The target is an antibiotic biosynthesis monooxygenase family protein from Aureivirga, possibly a single domain of it: MKKTKDFTNCYAVIFVSERTDFDEEGYQKMAVEIENLVHKQNGFLGLDFGKDEKRITISYWETLEDIKNWKNNPRHQKAIADGKAKWYKNYSLRICKIEKSYDWELL

The starting design is a minibinder of 69 residues: MIEVTEEEYDERLKNGQYFLVLSVEKDKNGKKVFKIVPLDPDAEDYDEETVKKLFEAFKKGEIEVPHIQ

Co-folded model of the target and the binder:
């Protein structure tokens, strides 16, 4: 498999959240639908996900404008509103510029 | 699991299908190739046993679909 693009001077969106106990099935369906859609967004480069006590999603983007366009997507806006209304206790979102990037793999 | 081209991915999405995305890679020509698991029971490539295993893993918290905000 070919390696991904060098992310230097690209952007990361760090989304850290805690879930409520409400509507797990609806949340998972929303998450699937949003992931299906994000792969079609201009400038989307990929994501990393981790979970422990909190959920951490890091998405990678070519430009700040691409992030803005994704935020303005109507289906994404509905998911954001539903998240605030029922799925999240709290969250933070931080938009970062990647100053340096490299990958390493065990051979 | 099935592999689909970007064109087929778009067509399935337009038809209201949904699916778990396992990976997105590029082929030798630079075109995107999606590895997916269809989740719609009416899809031709739907595999009930695979989806049952995935659903049980979701219930147990063993896998998660990230929310990209």
């Amino acid at each position: 498999m070919k390696k991904t693009k060098d992310f230097t001077n690209c952007y990361a969106v760090i989304f850290v959240s805690e879930r409520t106990d409400f509507d797990e099935e609806g949340y998972q369906k929303m998450a699937v639908e949003i992931e299906n859609l994000v792969h079609k967004q201009n400038g989307f480069l990929g994501l990393d996900f981790g979970k422990d006590e909190k959920r951490i999603t890091i998405s990678y983007w070519e430009t700040l404008e691409d992030i803005k366009n994704w935020k303005n997507n109507p289906r994404h806006q509905k998911a954001i509103a539903d998240g605030k209304a029922k799925w999240y206790k709290n969250y933070s979102l931080r938009i970062c510029k990647i100053e340096k990037s490299y990958d390493w793999e065990l051979l | 699991m099935i592999e689909v081209t970007e064109e087929e991915y778009d067509e399935r999405l337009k038809n209201g299908q949904y699916f778990l995305v396992l990976s997105v890679e590029k082929d030798k020509n630079g075109k995107k190739v999606f590895k997916i698991v269809p989740l719609d029971p009416d899809a031709e490539d739907y595999d009930e046993e695979t989806v049952k295993k995935l659903f049980e893993a979701f219930k147990k918290g063993e896998i998660e679909v990230p929310h990209i905000q």

The site centres on a target helix running from Y27 to K40. The binder's first helix and its strands meet this helix around V32, N36, H39 and K40. The binder's tail, E64 to Q69, lies between the helix and target strands bearing F15, L47, F49 and T57, and reaches toward H76 and Y88.

All structures here are computed, and so is every effect on binding; nothing has been measured. We compare each variant with the incumbent, the best design up to that point.

## Variant 1: L13->Y

We begin in the binder's first helix, where L13->Y is expected to reduce affinity. The leucine rests against target N36, whereas with tyrosine the complex cannot be modelled reliably. The larger ring may fit poorly between the helices.

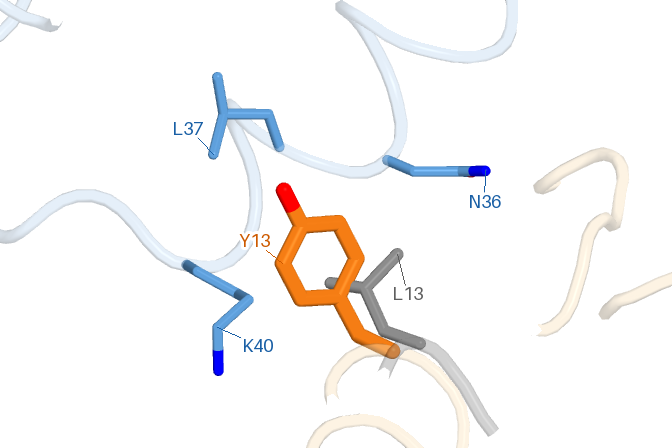
Binder L13->Y beside target N36, L37 and K40, with the old side chain gray, the new one orange and target residues blue. These views use one predicted model apiece and draw its polar contacts as dashes; the text goes by what most predictions agree on, which may be fewer bonds.

## Variant 2: F19->M

In the binder's second strand, F19->M leaves predicted affinity about the same. Methionine keeps the backbone hydrogen bond to target N36 but gives up the ring's packing there. Binder Y9 and Y18 gain contacts with target H39 and E33 respectively, which may compensate. We keep phenylalanine.

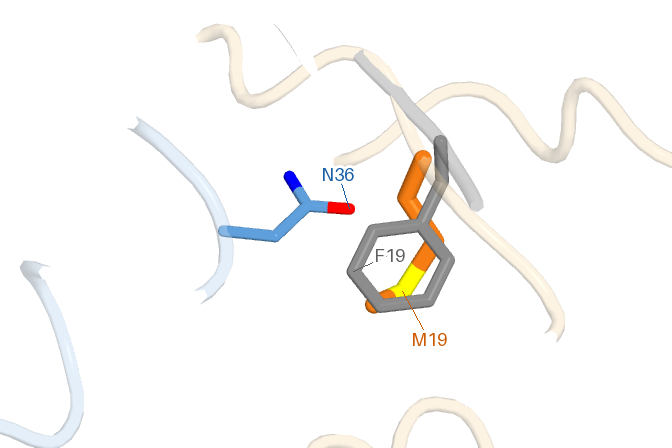
Binder F19->M with target N36.

## Variant 3: F34->T

A large drop in affinity is expected from F34->T, in the third strand. Phenylalanine lies against target H39, and the threonine variant has no dependable bound structure. A short, polar side chain probably cannot replace that broad aromatic surface.

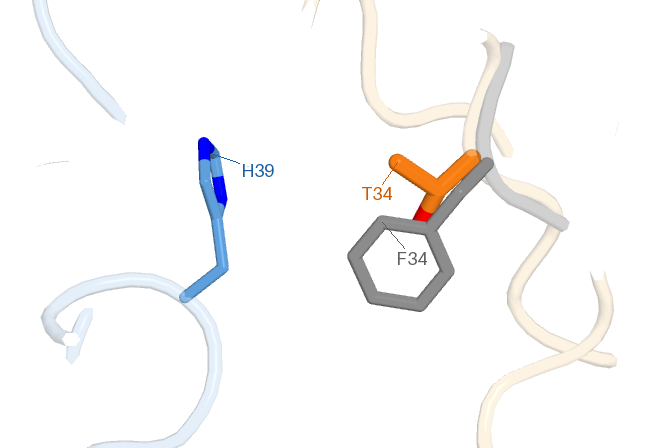
Binder F34->T near target H39, with the variant overlaid on the earlier design's pose.

## Variant 4: P66->I

Moving to the tail, P66->I is expected to reduce affinity sharply. Proline sits on target L47 and F49, and with isoleucine the binder's placement becomes uncertain. Both residues are nonpolar, so the loss may come from removing proline's restraint on the backbone.

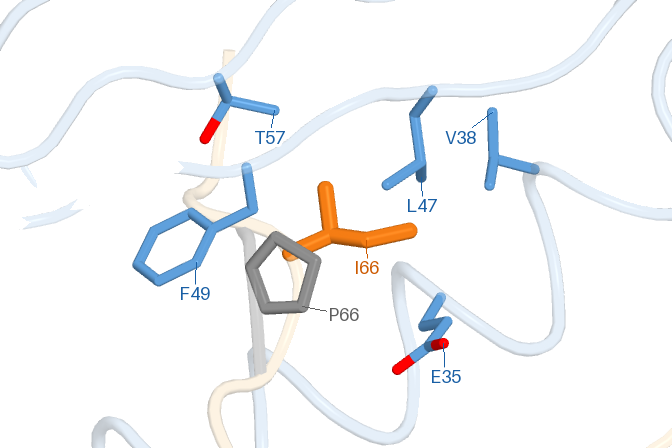
Binder P66->I among target E35, V38, L47, F49 and T57.

## Variant 5: D10->E

D10->E, in the first helix, should also weaken predicted binding greatly. Aspartate touches target K40 and forms a salt bridge with it. Glutamate has the same charge, yet yields no trustworthy complex, suggesting that the length of the side chain matters too.

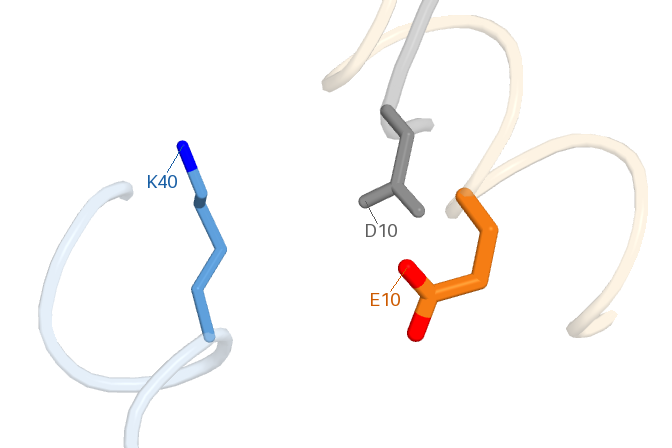
Binder D10->E with target K40.

## Variant 6: F34->M

Back in the third strand, F34->M is expected to cost a great deal of affinity. As with threonine, no convincing bound arrangement emerges. Methionine is sizeable and hydrophobic, so the two results together point to a need for the flat ring, whether against target H39 or within the binder's own fold.

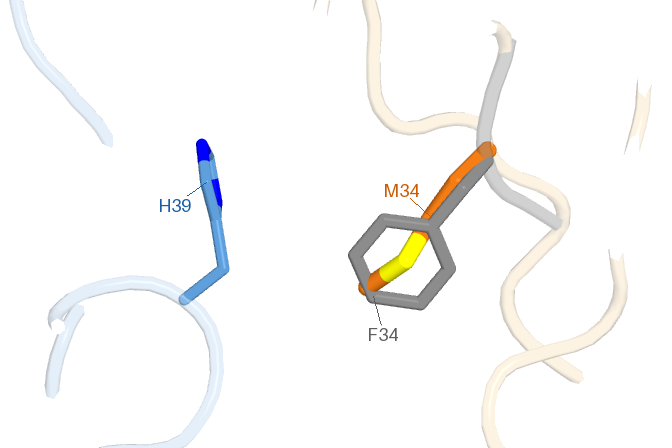
Binder F34->M near target H39, superimposed on the pose of the earlier design.

## Variant 7: V21->I

Little change in affinity is expected from V21->I, in the second strand. Isoleucine keeps valine's contact with target H39 and also reaches E35. Elsewhere, gains and losses seem to balance: binder H67 picks up target Y27, for example, while binder I68 loses its backbone hydrogen bond to H76. Valine stays.

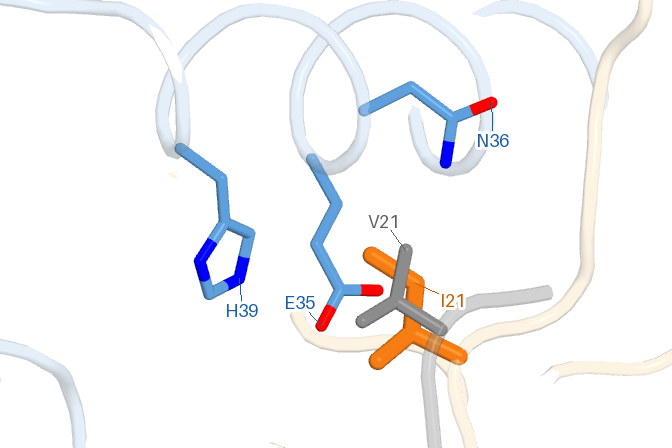
Binder V21->I beside target E35, N36 and H39.

## Variant 8: H67->M

In the tail, H67->M is expected to enhance affinity greatly. Histidine contacts target F15, M30 and Y88, and hydrogen bonds to Y88. Methionine gives up that bond and settles among target Y27, M30, A31, I34 and W87, while the backbone hydrogen bond to T57 remains in this model.

These new neighbours form a largely nonpolar pocket, which a flexible, hydrophobic side chain plausibly fills better than a polar ring. The rest of the tail adjusts too, with binder Q69 gaining a backbone hydrogen bond to target W70 and binder I68 losing its own to H76. This variant becomes the incumbent.

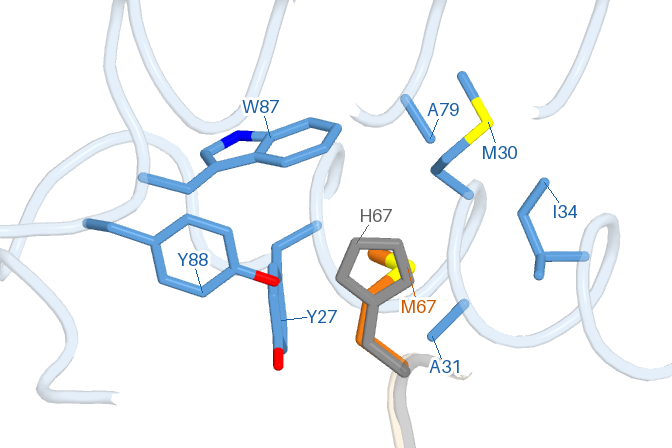
Binder H67->M among target Y27, M30, A31, I34, A79, W87 and Y88.

## Variant 9: K26->E

Reversing a charge in the second strand with K26->E is expected to leave affinity essentially unchanged. Neither side chain makes a lasting contact with the target, which probably explains the indifference. We retain lysine.

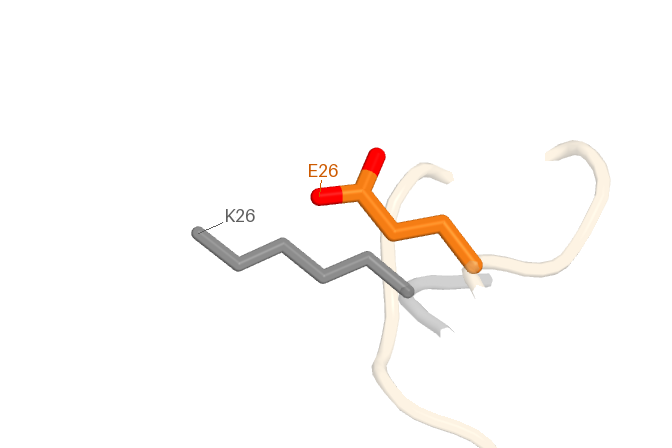
Binder K26->E, with no target residue near enough to be drawn.

## Variant 10: F19->Y

F19->Y adds only a hydroxyl, and it is expected to reduce affinity substantially. Tyrosine preserves both the packing and the backbone hydrogen bond at target N36, and binder L13 even regains its contact with that residue. The contacts do not explain this loss.

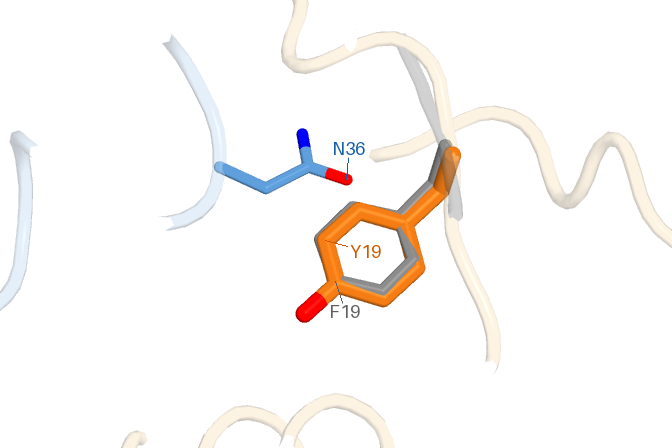
Binder F19->Y next to target N36.

## Variant 11: Y9->H

In the first helix, expected affinity falls steeply with Y9->H. Tyrosine lies against target N36 and K40 and hydrogen bonds to the backbone of N36. The histidine variant cannot be placed with confidence, perhaps because its shorter side chain can neither reach that backbone nor cover the same surface.

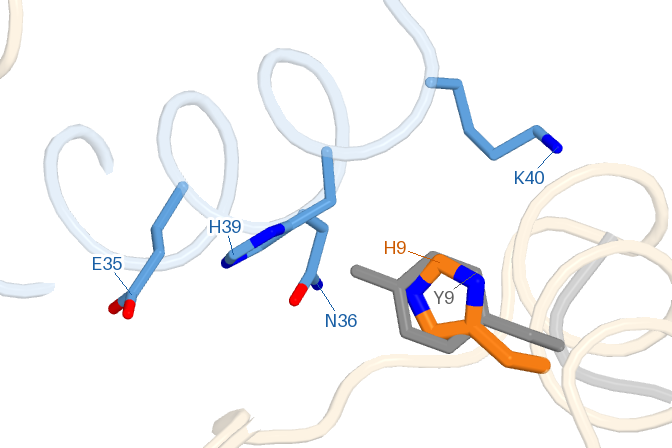
Binder Y9->H beside target E35, N36, H39 and K40.

## Variant 12: F19->L

With F19->L, we again expect a large reduction in affinity. The incumbent's contacts from this position to target N36 give way to an uncertain complex. Since methionine was tolerated, though in the starting design, a ring seems dispensable. Shape may matter more, with both leucine's branching and tyrosine's hydroxyl fitting poorly.

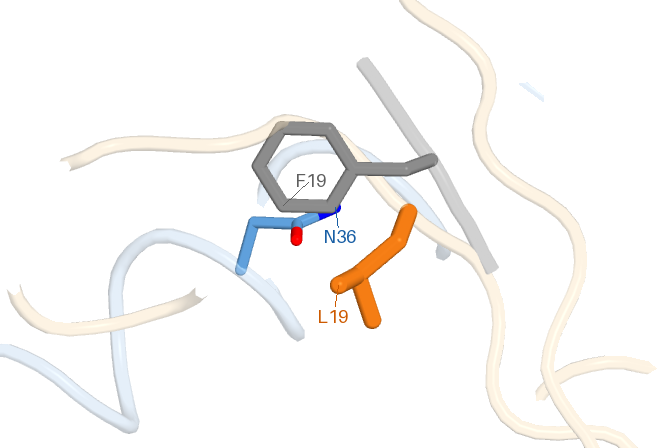
Binder F19->L with target N36.

## Variant 13: Y18->L

Next door, in a binder loop, Y18->L is expected to enhance affinity. Tyrosine touches only target V32, while leucine fits against K29, V32 and E33, and binder L13 recovers its contact with N36. The smaller side chain probably nestles closer to the helix, against the valine and the nonpolar stems of its charged neighbours. We carry L18 forward alongside M67.

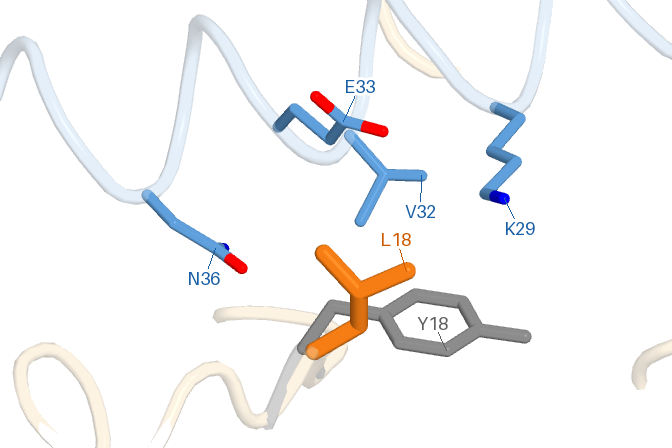
Binder Y18->L against target K29, V32, E33 and N36.

## Variant 14: M67->N

Returning to the tail, M67->N is expected to reduce affinity severely. Asparagine abandons the pocket around target Y27, I34 and W87 and turns toward the strands, hydrogen bonding to S17, T57 and the backbone of R55. Binder K32 also loses its hydrogen bond to the backbone of target H39. As with histidine, polar bonds appear to be worth less here than burying a hydrophobic side chain.

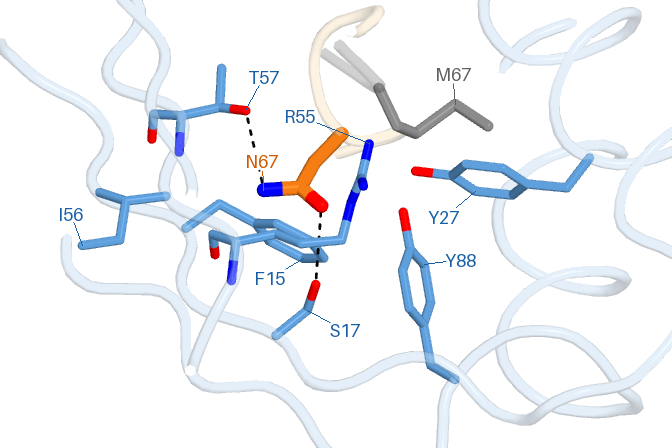
Binder M67->N among target F15, S17, Y27, R55, I56, T57 and Y88.

## Variant 15: E6->D

Shortening an acid in the first helix with E6->D has no appreciable effect on expected affinity. Aspartate loses glutamate's packing against target K40 but keeps the salt bridge. Unlike position 10, this one seems to accept either length. The incumbent keeps glutamate.

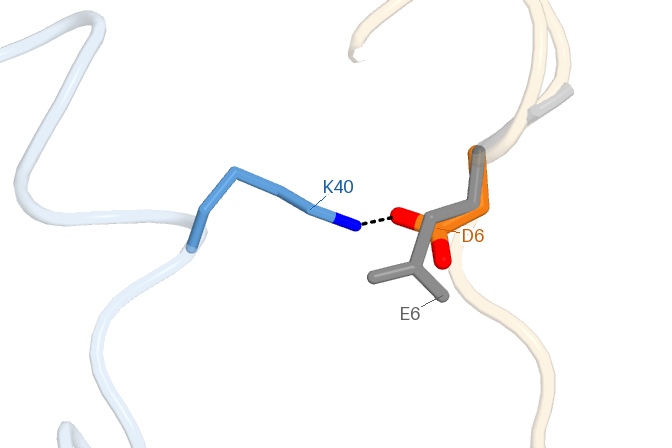
Binder E6->D with target K40.

## Variant 16: Y9->S

Y9->S is expected to bring a major loss of affinity, and its bound structure is unreliable. Serine offers a hydroxyl, but much closer to the binder's backbone. Together with the histidine result, this suggests that tyrosine's reach and bulk are what suit target N36 and K40.

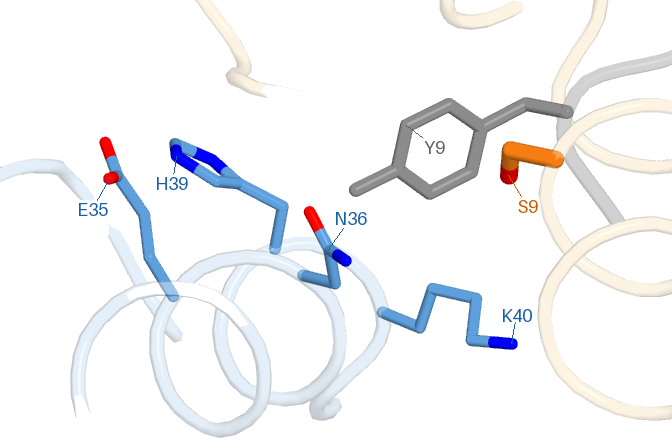
Binder Y9->S near target E35, N36, H39 and K40.

## Variant 17: V21->I

Made now in the incumbent carrying L18 and M67, V21->I again leaves expected affinity level. Isoleucine once more adds target E35 to the contact with H39, while binder E6 stops packing against K40. An additional contact need not bring a gain, and valine remains.

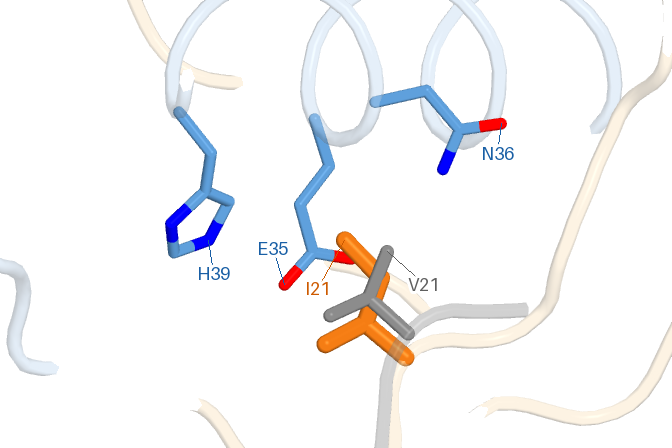
Binder V21->I alongside target E35, N36 and H39.

## Variant 18: I68->V

In the tail, I68->V is expected to be roughly neutral for affinity. Isoleucine touches target E35, V38 and L47, and valine retains only V38. That nonpolar contact may be sufficient, but with no advantage to valine we keep isoleucine.

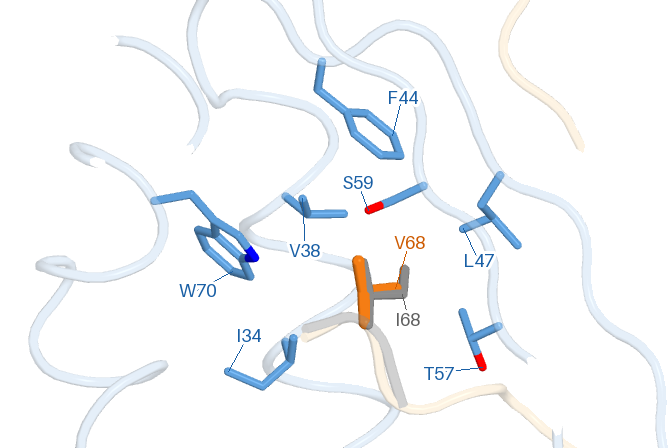
Binder I68->V among target I34, V38, F44, L47, T57, S59 and W70.

## Variant 19: F58->M

For F58->M, in the binder's second helix, expected affinity holds steady. Phenylalanine only grazes target Q28, and methionine makes fuller contact. Packing against this polar residue apparently adds little, so the incumbent stands.

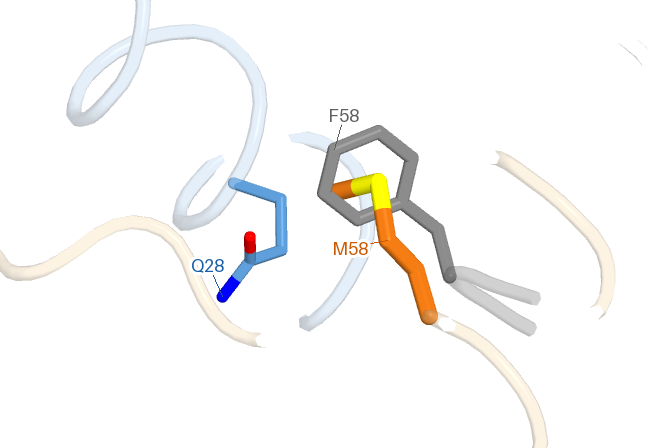
Binder F58->M with target Q28.

## The resulting design

The best design overall combines H67->M and Y18->L. It has a confidently modelled interface and is expected to bind far more strongly than the starting design.

Its sequence is: MIEVTEEEYDERLKNGQLFLVLSVEKDKNGKKVFKIVPLDPDAEDYDEETVKKLFEAFKKGEIEVPMIQ

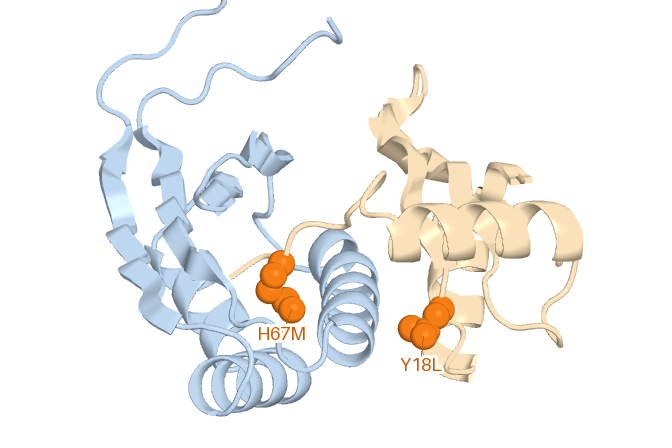
The whole final complex, with the target pale blue, the binder pale orange and the side chains that differ from the start as orange spheres.

So what does this target want? The predictions favor a flexible hydrophobic side chain at binder position 67, filling the pocket of target Y27, M30, A31, I34 and W87. Methionine does this, while histidine and asparagine fare much worse despite their hydrogen bonds. At binder position 18, they favor leucine over tyrosine against target K29, V32 and E33.

Around target N36, H39 and K40, the predictions favor keeping the binder's original shapes: tyrosine at 9, the short acid at 10, leucine at 13, phenylalanine or perhaps methionine at 19, and the aromatic ring at 34. In the tail, they favor proline at 66, against target F49. There is more latitude at binder positions 6, 21, 26, 58 and 68, where the substitutions tried make little predicted difference.

The changes to avoid, on these predictions, are making position 67 polar, shrinking Y9 or F34, enlarging D10 or L13, replacing P66, and putting tyrosine or leucine at 19. Even a chemically conservative substitution at this interface can carry a large predicted cost.